The target is a WYL domain-containing protein from Alphaproteobacteria.

Target sequence: MEELICKAIQRRTRISFMYKGVRREVEPHLLGYDFRGKLTLSAWQLQGNSEEGFRNFHISEIAGIARGLIGFPRPRPGYNPNDQTIPQVVCRLGLHQVT

Starting nanobody, numbered sequentially along the chain: QVQLVESGGGLVQAGGSLRLSCAASGRTSSTADIGWFRQAPGKEREIVGAIDADLGWPYYADSVRGRVTISRDYAQNTVYLQMNSLKPEDTAVYYCAALRITNPGGFEPPERWDYWGQGTQVTVSS

Co-folded model of the target and the binder:
């Protein structure tokens, strides 16, 4: 799963998955280990159980990961590539817009 | 640069199966996502599915879901489109295309894809 998520970050591709019983569609921005050693995805949630915005997902709780059709050209507002809640980065989105 | 050559098209009866091949060559061809598109007469070119460069992670369009499989042979640098339960509506020219890792984003629209093959005709008779 780590490799798939890092690929989606590199390609700037939306993904979907089941998380805590709800299907989520997200734009993946950063994958890394939190202070508890949990591999955590920081992603902009487009569709799910709550309002649009950044959410953290423990990848151990992700099921049914699927590649989406739609890309995203730039980081979402509020993206922090140095997110202190995820100190050990595995992969992350760059700040530059792709065309 | 990437060069793409499709093969395996032809005439097939409805309910039949066909396997298309996309042979890729050239610099960076092994680091590109490969997609299959089709264009029926009078219609716009549409994605059928795609597969990533190194993980074998496919995408399938809803119109063909459950009827197609995309696989990649890294030794031959060839991507296959296996189509089953073919319908007359699947009649089209099928194209493979390459999307370089340096051109990230989604799979739509077709204009985002950097290199294209010449196409192979698939005709499904009733």
């Amino acid at each position: 799963m780590e490799e798939l998520i890092c690929k989606a970050i590199q390609r700037r591709t939306r993904i979907s998955f089941m998380y805590k019983g709800v299907r989520r569609e997200v734009e993946p921005h950063l994958l890394g280990y939190d202070f508890r050693g949990k591999l955590t995805l920081s992603a902009w949630q487009l569709q799910g159980n709550s309002e649009e915005g950044f959410r953290n997902f423990h990848i151990s709780e992700i099921a049914g990961i699927a590649r989406g059709l739609i890309g995203f050209p730039r980081p979402r507002p509020g993206y922090n590539p140095n997110d202190q809640t995820i100190p050990q980065v595995v992969c992350r989105l760059g700040l530059h817009q792709v065309t | 640069q990437v060069q793409l050559v499709e093969s395996g098209g032809g005439l097939v009866q409805a309910g039949g199966s066909l396997r298309l091949s996309c042979a890729a060559s050239g610099r960076t061809s092994s680091t590109a996502d490969i997609g299959w598109f089709r264009q029926a007469p009078g219609k716009e070119r549409e994605i059928v599915g795609a597969i990533d460069a190194d993980l074998g992670w496919p995408y399938y369009a809803d119109s063909v879901r459950g009827r197609v499989t995309i696989s990649r042979d890294y030794a031959q640098n060839t991507v296959y489109l296996q189509m089953n339960s073919l319908k007359p509506e699947d009649t089209a020219v099928y194209y493979c295309a390459a999307l370089r890792i340096t051109n990230p984003g989604g799979f739509e629209p077709p204009e985002r894809w950097d290199y294209w093959g010449q196409g192979t005709q698939v005709t499904v008779s009733s």

All structures here are computed rather than measured, so read every effect on binding as a prediction.

What happens when the binder's CDR3 takes P104->T and E108->S together?

Result: The mutant is far less likely to bind, by the model, and the starting design remains the baseline. P104 originally rests against target R11 and V98, and E108 against target L69. The mutant cannot be placed reliably, so its contacts are unknown and neither substitution can be singled out.

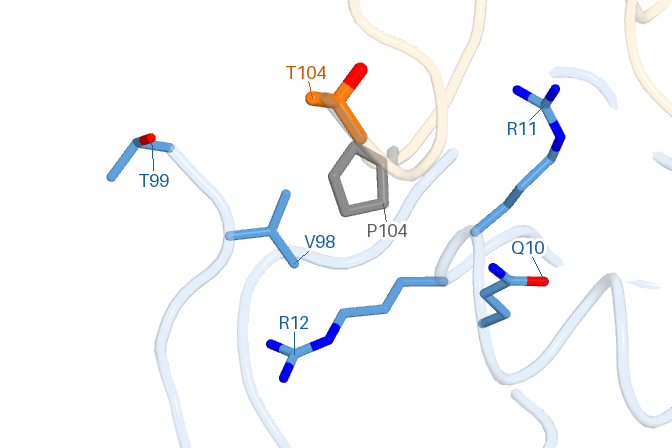
P104->T near target Q10, R11, R12, V98 and T99, with the old side chain gray, the new one orange and target residues blue. Only one of the repeated predictions is pictured each time, with dashes for its possible hydrogen bonds; the description keeps to bonds found in a majority of the models.

How does Y59->W, a larger aromatic in CDR2, compare?

Result: Predicted affinity is lower, and the substitution is dropped. Tyrosine lies along the target loop at G68 and L69, and tryptophan also reaches R67. Binder D54 gains a salt bridge to target R11, but framework residue I47 loses touch with target L69. The wider ring may disturb the fit around that leucine.

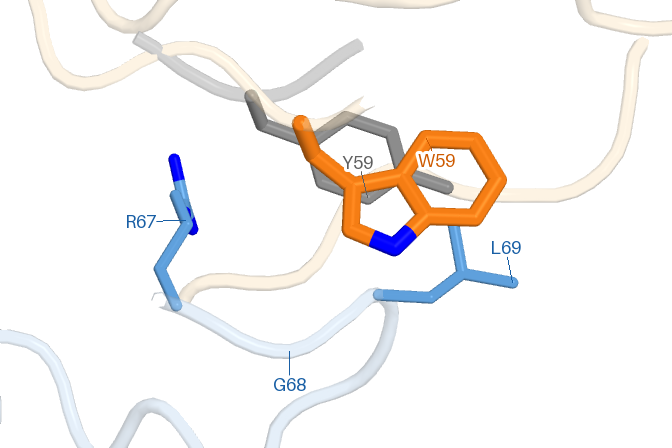
Y59->W beside target R67, G68 and L69.

What about D33->G in CDR1 with L55->F in CDR2?

Result: The pair is predicted to diminish binding sharply and is set aside, with no dependable pose. In the baseline, D33 forms salt bridges with target R11 and R67, while L55 sits against E3, L4 and K7 of the target helix. Glycine removes the charge and phenylalanine may crowd the helix; either could be responsible.

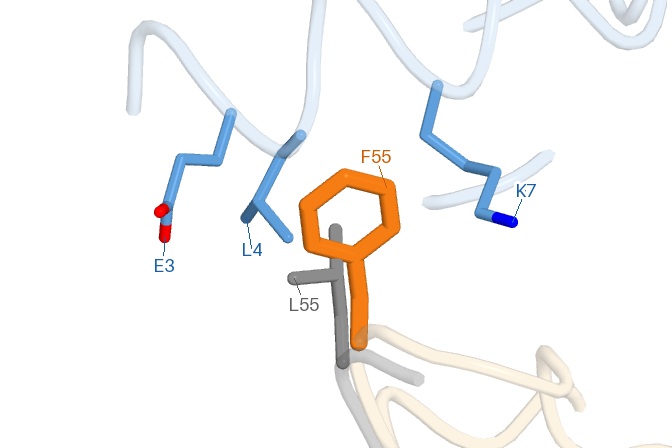
L55->F laid onto the earlier design's pose, with target E3, L4 and K7.

How does the binder respond to W57->E in CDR2 and G106->V in CDR3?

Result: Predicted affinity falls steeply, so neither is kept. W57 covers target L4, A8, I15, A66 and R67 and makes a backbone hydrogen bond to R67. G106 only grazes target R12 and L69 through G71. No trustworthy complex emerges, perhaps because glutamate brings charge to a largely nonpolar patch, or because valine restricts the CDR3 backbone.

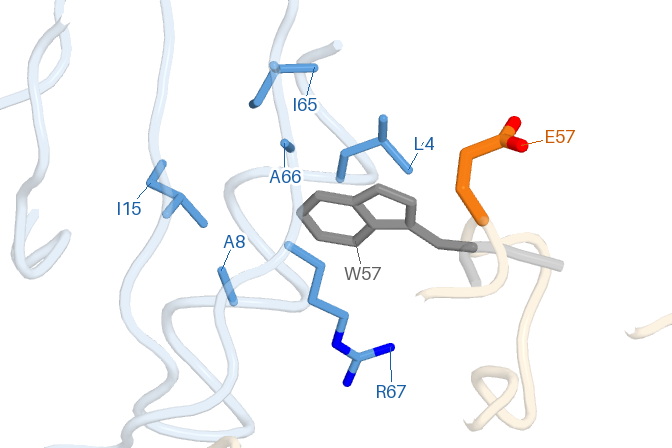
W57->E laid onto the earlier design's pose, with target L4, A8, I15, I65, A66 and R67.

What does E108->S do on its own?

Result: This mutant is much less likely to bind, by the model, and is discarded. Its placement is again uncertain. Serine may be too short to reach target L69 as glutamate does, or may alter CDR3's shape. Since this substitution suffices for a large loss, the first mutant says little about P104->T.

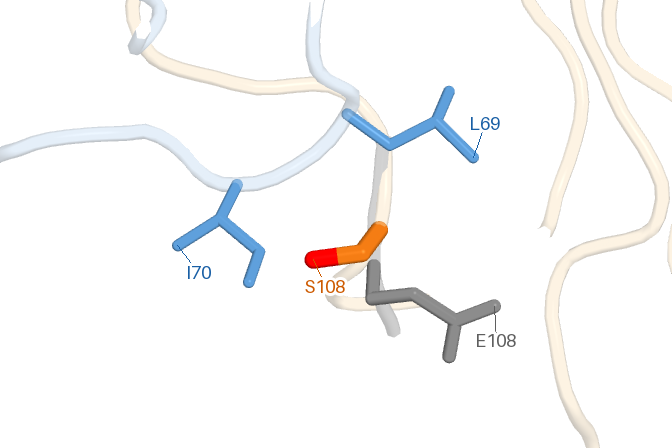
E108->S beside target L69 and I70.

What follows from A53->L in CDR2 and F107->V in CDR3?

Result: The pair is predicted to boost binding, and both enter the baseline. Position 53 has no lasting contact with the target before or after. Valine at 107 gives up phenylalanine's contact with target R67 but still touches L69 and keeps the hydrogen bond between their backbones.

Elsewhere, binder D52 gains a salt bridge to target K7, D54 settles against that lysine, and T102 meets target R11. Binder W57 loses its hydrogen bond to target R67, while Y59 and E108 lose touch with target G68 and L69, respectively. A smaller residue at 107 may let CDR2 sit better against the helix, though the two substitutions are not separated.

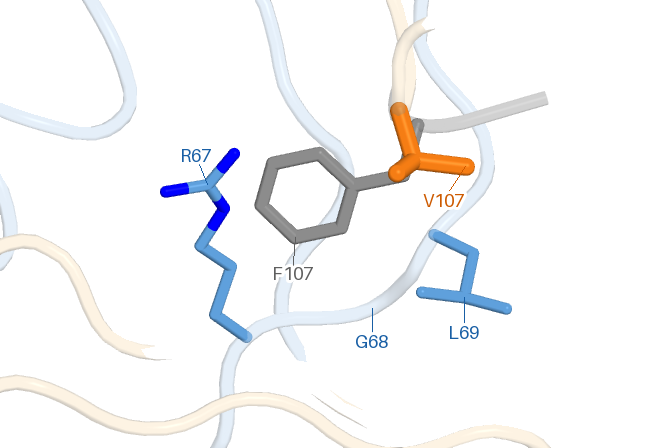
F107->V beside target R67, G68 and L69.

How do two new tryptophans in CDR2, D54->W and Y59->W, fare?

Result: Predicted affinity is far lower, and the baseline stands. The model finds no convincing arrangement. D54->W removes the acid paired with target K7, and Y59->W, already unfavorable alone, enlarges the ring next to target R67 and L69. Both could contribute.

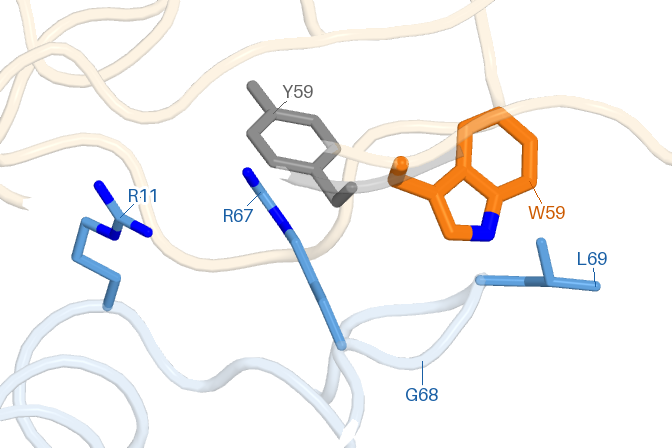
Y59->W with target R11, R67, G68 and L69.

What is the effect of L99->M and T102->E in CDR3?

Result: Predicted binding is essentially unchanged, and neither is adopted. Methionine brushes target R11 where leucine had no regular contact, while glutamate gives up threonine's contact with that arginine. Binder I101 and N103 gain backbone hydrogen bonds to R11, and D33 pairs with target R67. However, binder D52 loses its bridge to R11 and P104 leaves target R12. The exchanges appear to cancel.

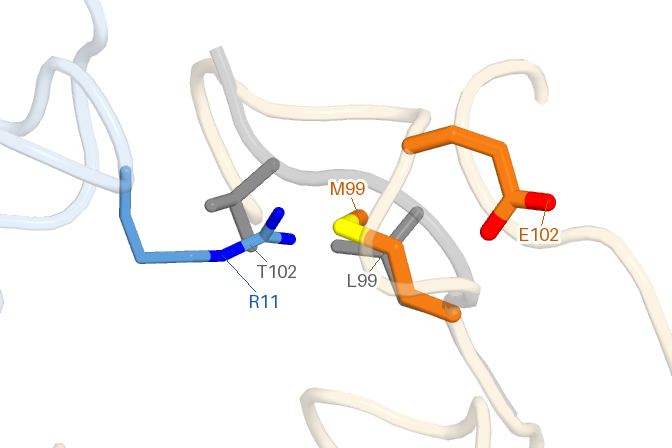
T102->E and L99->M near target R11, with the old binder laid onto the new pose.

And if W57->V in CDR2 accompanies N103->W in CDR3?

Result: The mutant is about as likely to bind as the baseline, by the model, and is not carried forward. Of the target patch W57 covered (L4, A8, A66 and R67), valine merely skims L4. Position 103 trades a faint contact with target R11 for one with T99. New salt bridges from binder D33 and D52 to target R67 may offset the lost packing. In this pairing, at least, W57's large ring is dispensable.

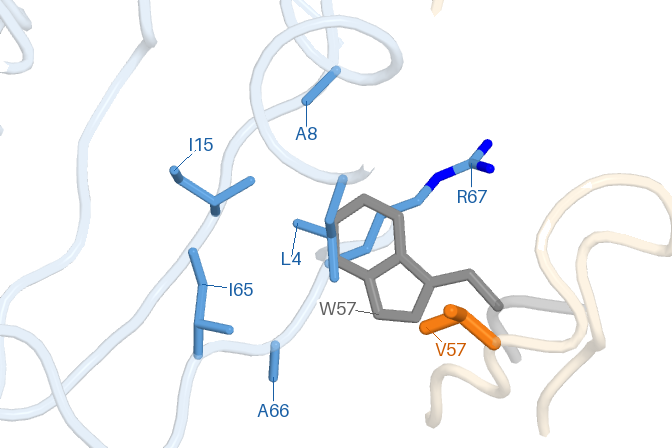
W57->V with target L4, A8, I15, I65, A66 and R67.

What changes when CDR3 gains a side chain through G105->Q?

Result: The substitution is predicted to diminish binding, so glycine stays. G105's backbone hydrogen-bonds to that of target R11. Glutamine instead uses its side chain to bond to the backbones of target R11 and F72, and lies against G71, with a bond between their backbones. The pose shifts: binder D33 loses its bridge to target R11 and D52 swaps target K7 for R67. Making room for a side chain seems to cost more than its contacts repay.

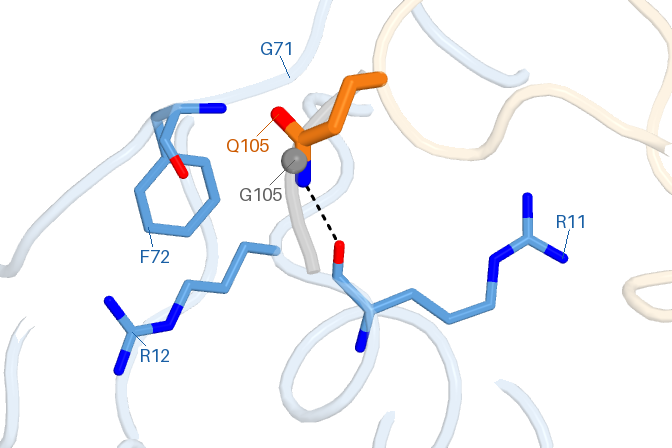
G105->Q among target R11, R12, G71 and F72.

Where do T102->D and P104->T, both in CDR3, lead?

Result: Predicted affinity is higher, and this mutant becomes the baseline. Aspartate at 102 has no persistent target contact, whereas threonine there touched R11. Position 104 now leans on target R11, in place of proline's contacts with R12 and V98. Target R67 gains salt bridges from binder D33 and D52 and a hydrogen bond from Y59, while binder W57 leaves target A8. Better pairing of R67 may explain the gain, but neither substitution can claim it alone.

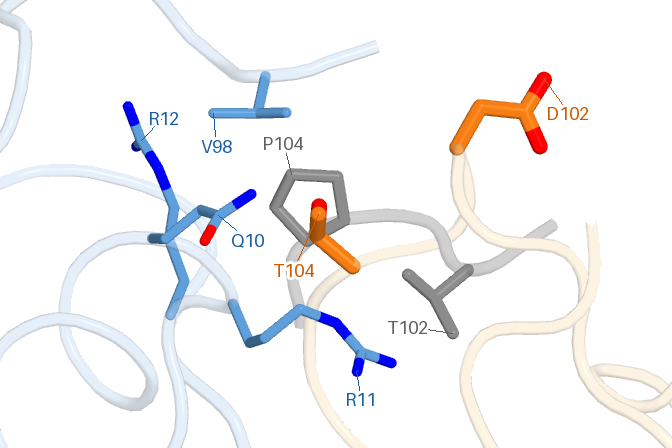
P104->T and T102->D near target Q10, R11, R12 and V98.

What does P109->S, farther along CDR3, do?

Result: The mutant is more likely to bind, by the model, and serine joins the baseline. Neither residue at 109 holds a contact with the target. Yet binder R100 and I101 gain backbone hydrogen bonds to target R11, as D33 loses its bridge to R11 and D52 loses those to R11 and R67. Removing proline's constraint plausibly lets CDR3 close around R11.

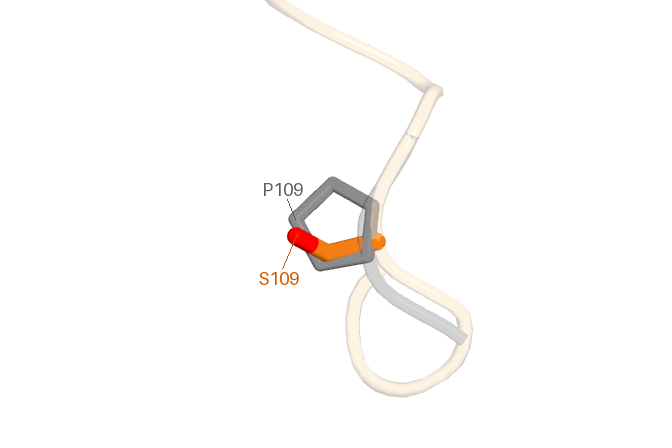
P109->S, with no target residue close enough to be drawn.

How does A32->Y in CDR1 play out?

Result: Predicted affinity drops a long way, and alanine is retained. Alanine lightly touches target R11, while tyrosine makes no consistent contact. Binder D33 and D52 regain their arginine salt bridges, but hydrogen bonds from binder R100 to target R11 and from Y59 to target R67 disappear. The bulky ring may unsettle neighboring loops; extra salt bridges evidently do not guarantee improvement.

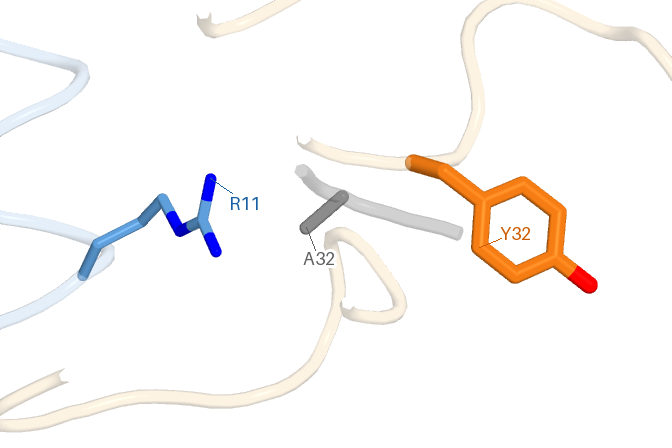
A32->Y near target R11.

What comes of I101->Y and E108->I in CDR3?

Result: Together they are predicted to diminish binding and are left behind. Isoleucine at 108 touches target L69, as glutamate does in the current baseline. Tyrosine at 101 loses the backbone hydrogen bond to target R11 and only grazes Q10. Binder R100, N103 and T104 also let go of R11, although D33 and D52 bridge to it. That loosened CDR3 hold is a likely cause, whichever substitution produces it.

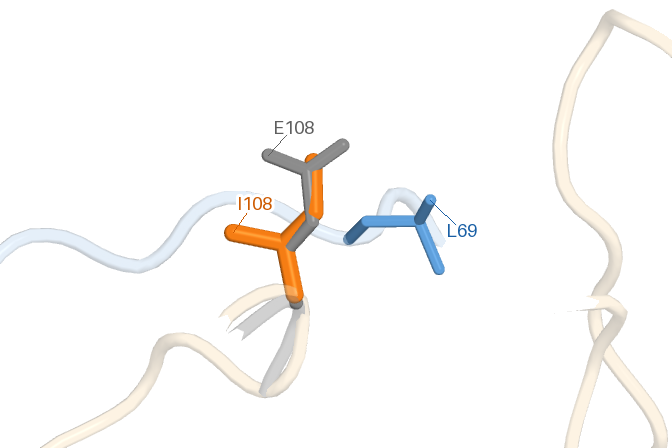
E108->I beside target L69.

What if neighboring CDR3 positions take G106->L and V107->L?

Result: Binding becomes far less likely, by the model, and the baseline is unchanged. G106 skirts target L69 through G71, whereas leucine reaches G71, V98 and T99 and bonds to T99 backbone to backbone. Position 107 moves over to target R11, abandoning both its packing and its backbone bond with L69. The added bulk appears to pull CDR3 out of register with the target loop.

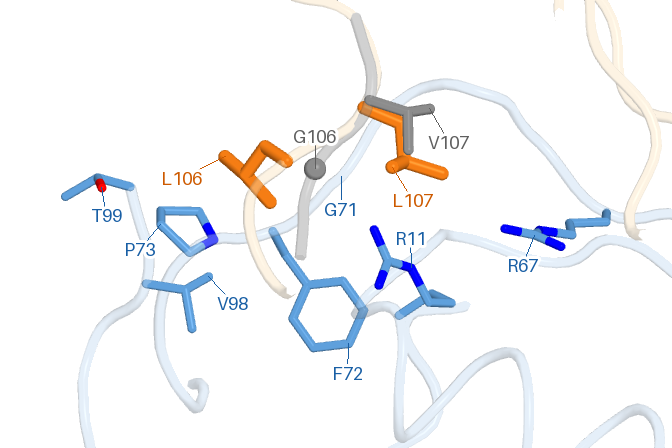
G106->L and V107->L with target R11, R67, G71, F72, P73, V98 and T99, the old binder laid onto the new pose.

How does L55->R in CDR2 combine with G105->N in CDR3?

Result: Predicted affinity is much lower, and both are rejected. No reliable pose is available to inspect. Arginine replaces a leucine lying against target E3, L4 and K7, and might be repelled by the lysine. Asparagine adds a side chain where glycine meets target R11's backbone, echoing G105->Q. Their shares of the loss are unknown.

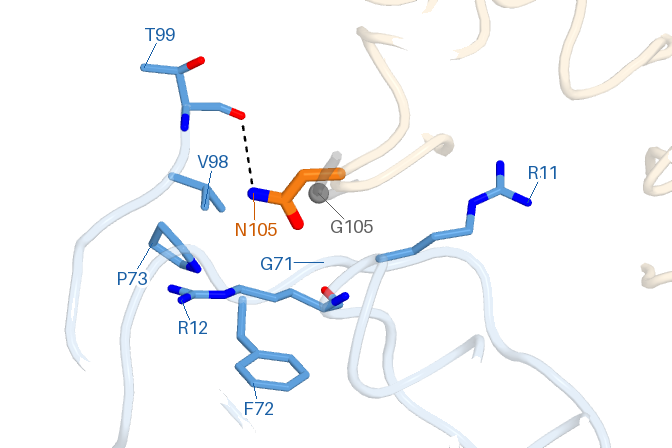
G105->N with target R11, R12, G71, F72, P73, V98 and T99.

What happens when Y59->W in CDR2 is paired with R112->Q in CDR3?

Result: The combination is predicted to diminish binding greatly and is not kept. Tryptophan spreads over target R67, G68 and L69 but lacks the hydrogen bond tyrosine now makes to R67. Glutamine loses R112's marginal contact with target T99. Binder R100 and I101 also lose their backbone bonds to target R11, and D52 its bridge to target K7.

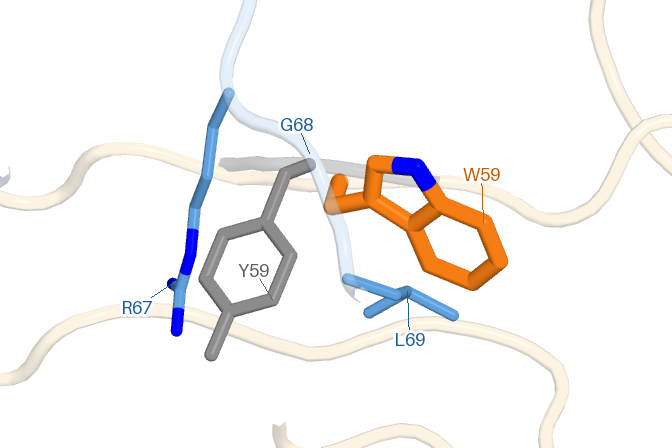
Y59->W against target R67, G68 and L69.

What about Y59->W alone in this baseline?

Result: Predicted affinity is again far lower, so tyrosine remains; the large loss does not require R112->Q. Position 59 once more gains target G68 and forfeits its hydrogen bond to R67. Binder W57 picks up a backbone bond to R67, but R100 releases target R11 and E108 leaves target L69. Tryptophan also scored poorly before tyrosine's hydrogen bond appeared, so ring shape probably matters as well as the hydroxyl.

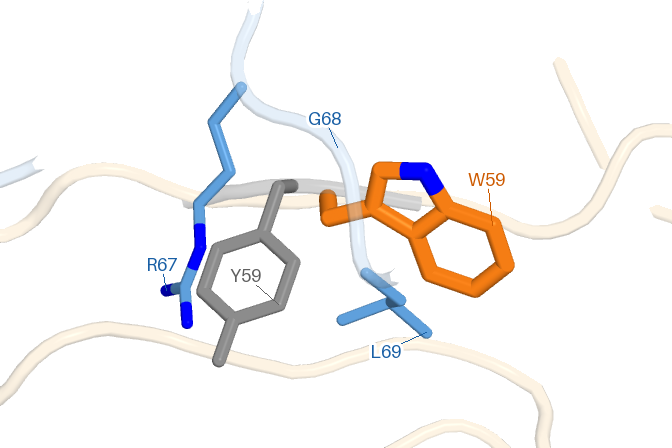
Y59->W as a single substitution, with target R67, G68 and L69.

How do A32->D in CDR1 and T104->Y in CDR3 compare with the baseline?

Result: The mutant is less likely to bind, by the model, and is passed over. Aspartate turns alanine's light touch on target R11 into salt bridges with K7 and R11. Tyrosine keeps threonine's contact with R11 and adds target V98. Binder R100 loses its backbone bond to R11, and D54 no longer nestles against K7. These losses may outweigh the gains, though the contacts do not settle it.

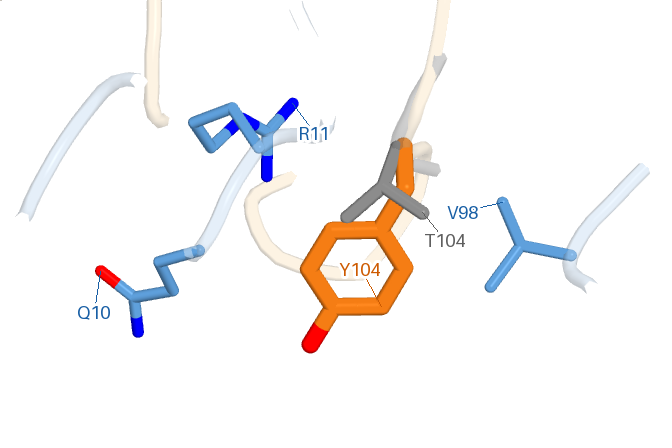
T104->Y beside target Q10, R11 and V98.

The best design overall carries A53->L, T102->D, P104->T, F107->V and P109->S. Its predicted affinity is far higher than the starting design's, and its interface is modeled with confidence.

Final sequence: QVQLVESGGGLVQAGGSLRLSCAASGRTSSTADIGWFRQAPGKEREIVGAIDLDLGWPYYADSVRGRVTISRDYAQNTVYLQMNSLKPEDTAVYYCAALRIDNTGGVESPERWDYWGQGTQVTVSS

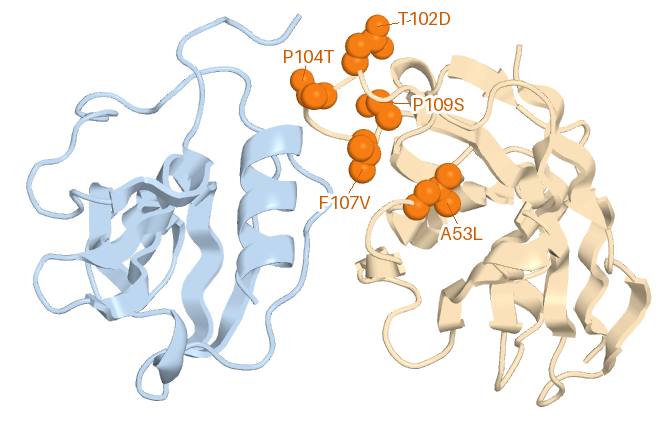
The final complex, with the target pale blue, the binder pale orange and the side chains that differ from the start as orange spheres.

The predictions favor a binder that holds both the target helix around K7 and R11 and the loop from A66 to L69. Target R11 is met by backbone hydrogen bonds from binder R100, I101, N103 and G105, with T104 alongside, an arrangement apparently helped by serine in place of proline at 109. Target K7 pairs with the acids D52 and D54, and target R67 with D33 and the hydrogen-bonding ring of Y59. Nonpolar L55 and W57 cover target L4, although valine at 57 is tolerated in one pairing. Target L69 is surrounded by binder I47, Y59, E108 and a compact V107 that bonds to its backbone.

The predictions argue against tryptophan at binder position 59, tyrosine at 32, serine at 108 and replacing G105. Less certainly, because they come with other substitutions, they also disfavor enlarging G106, removing the acids at 33 or 54, and replacing L55. Added packing or salt bridges are not expected to help when they loosen CDR3's backbone hold on target R11 and L69.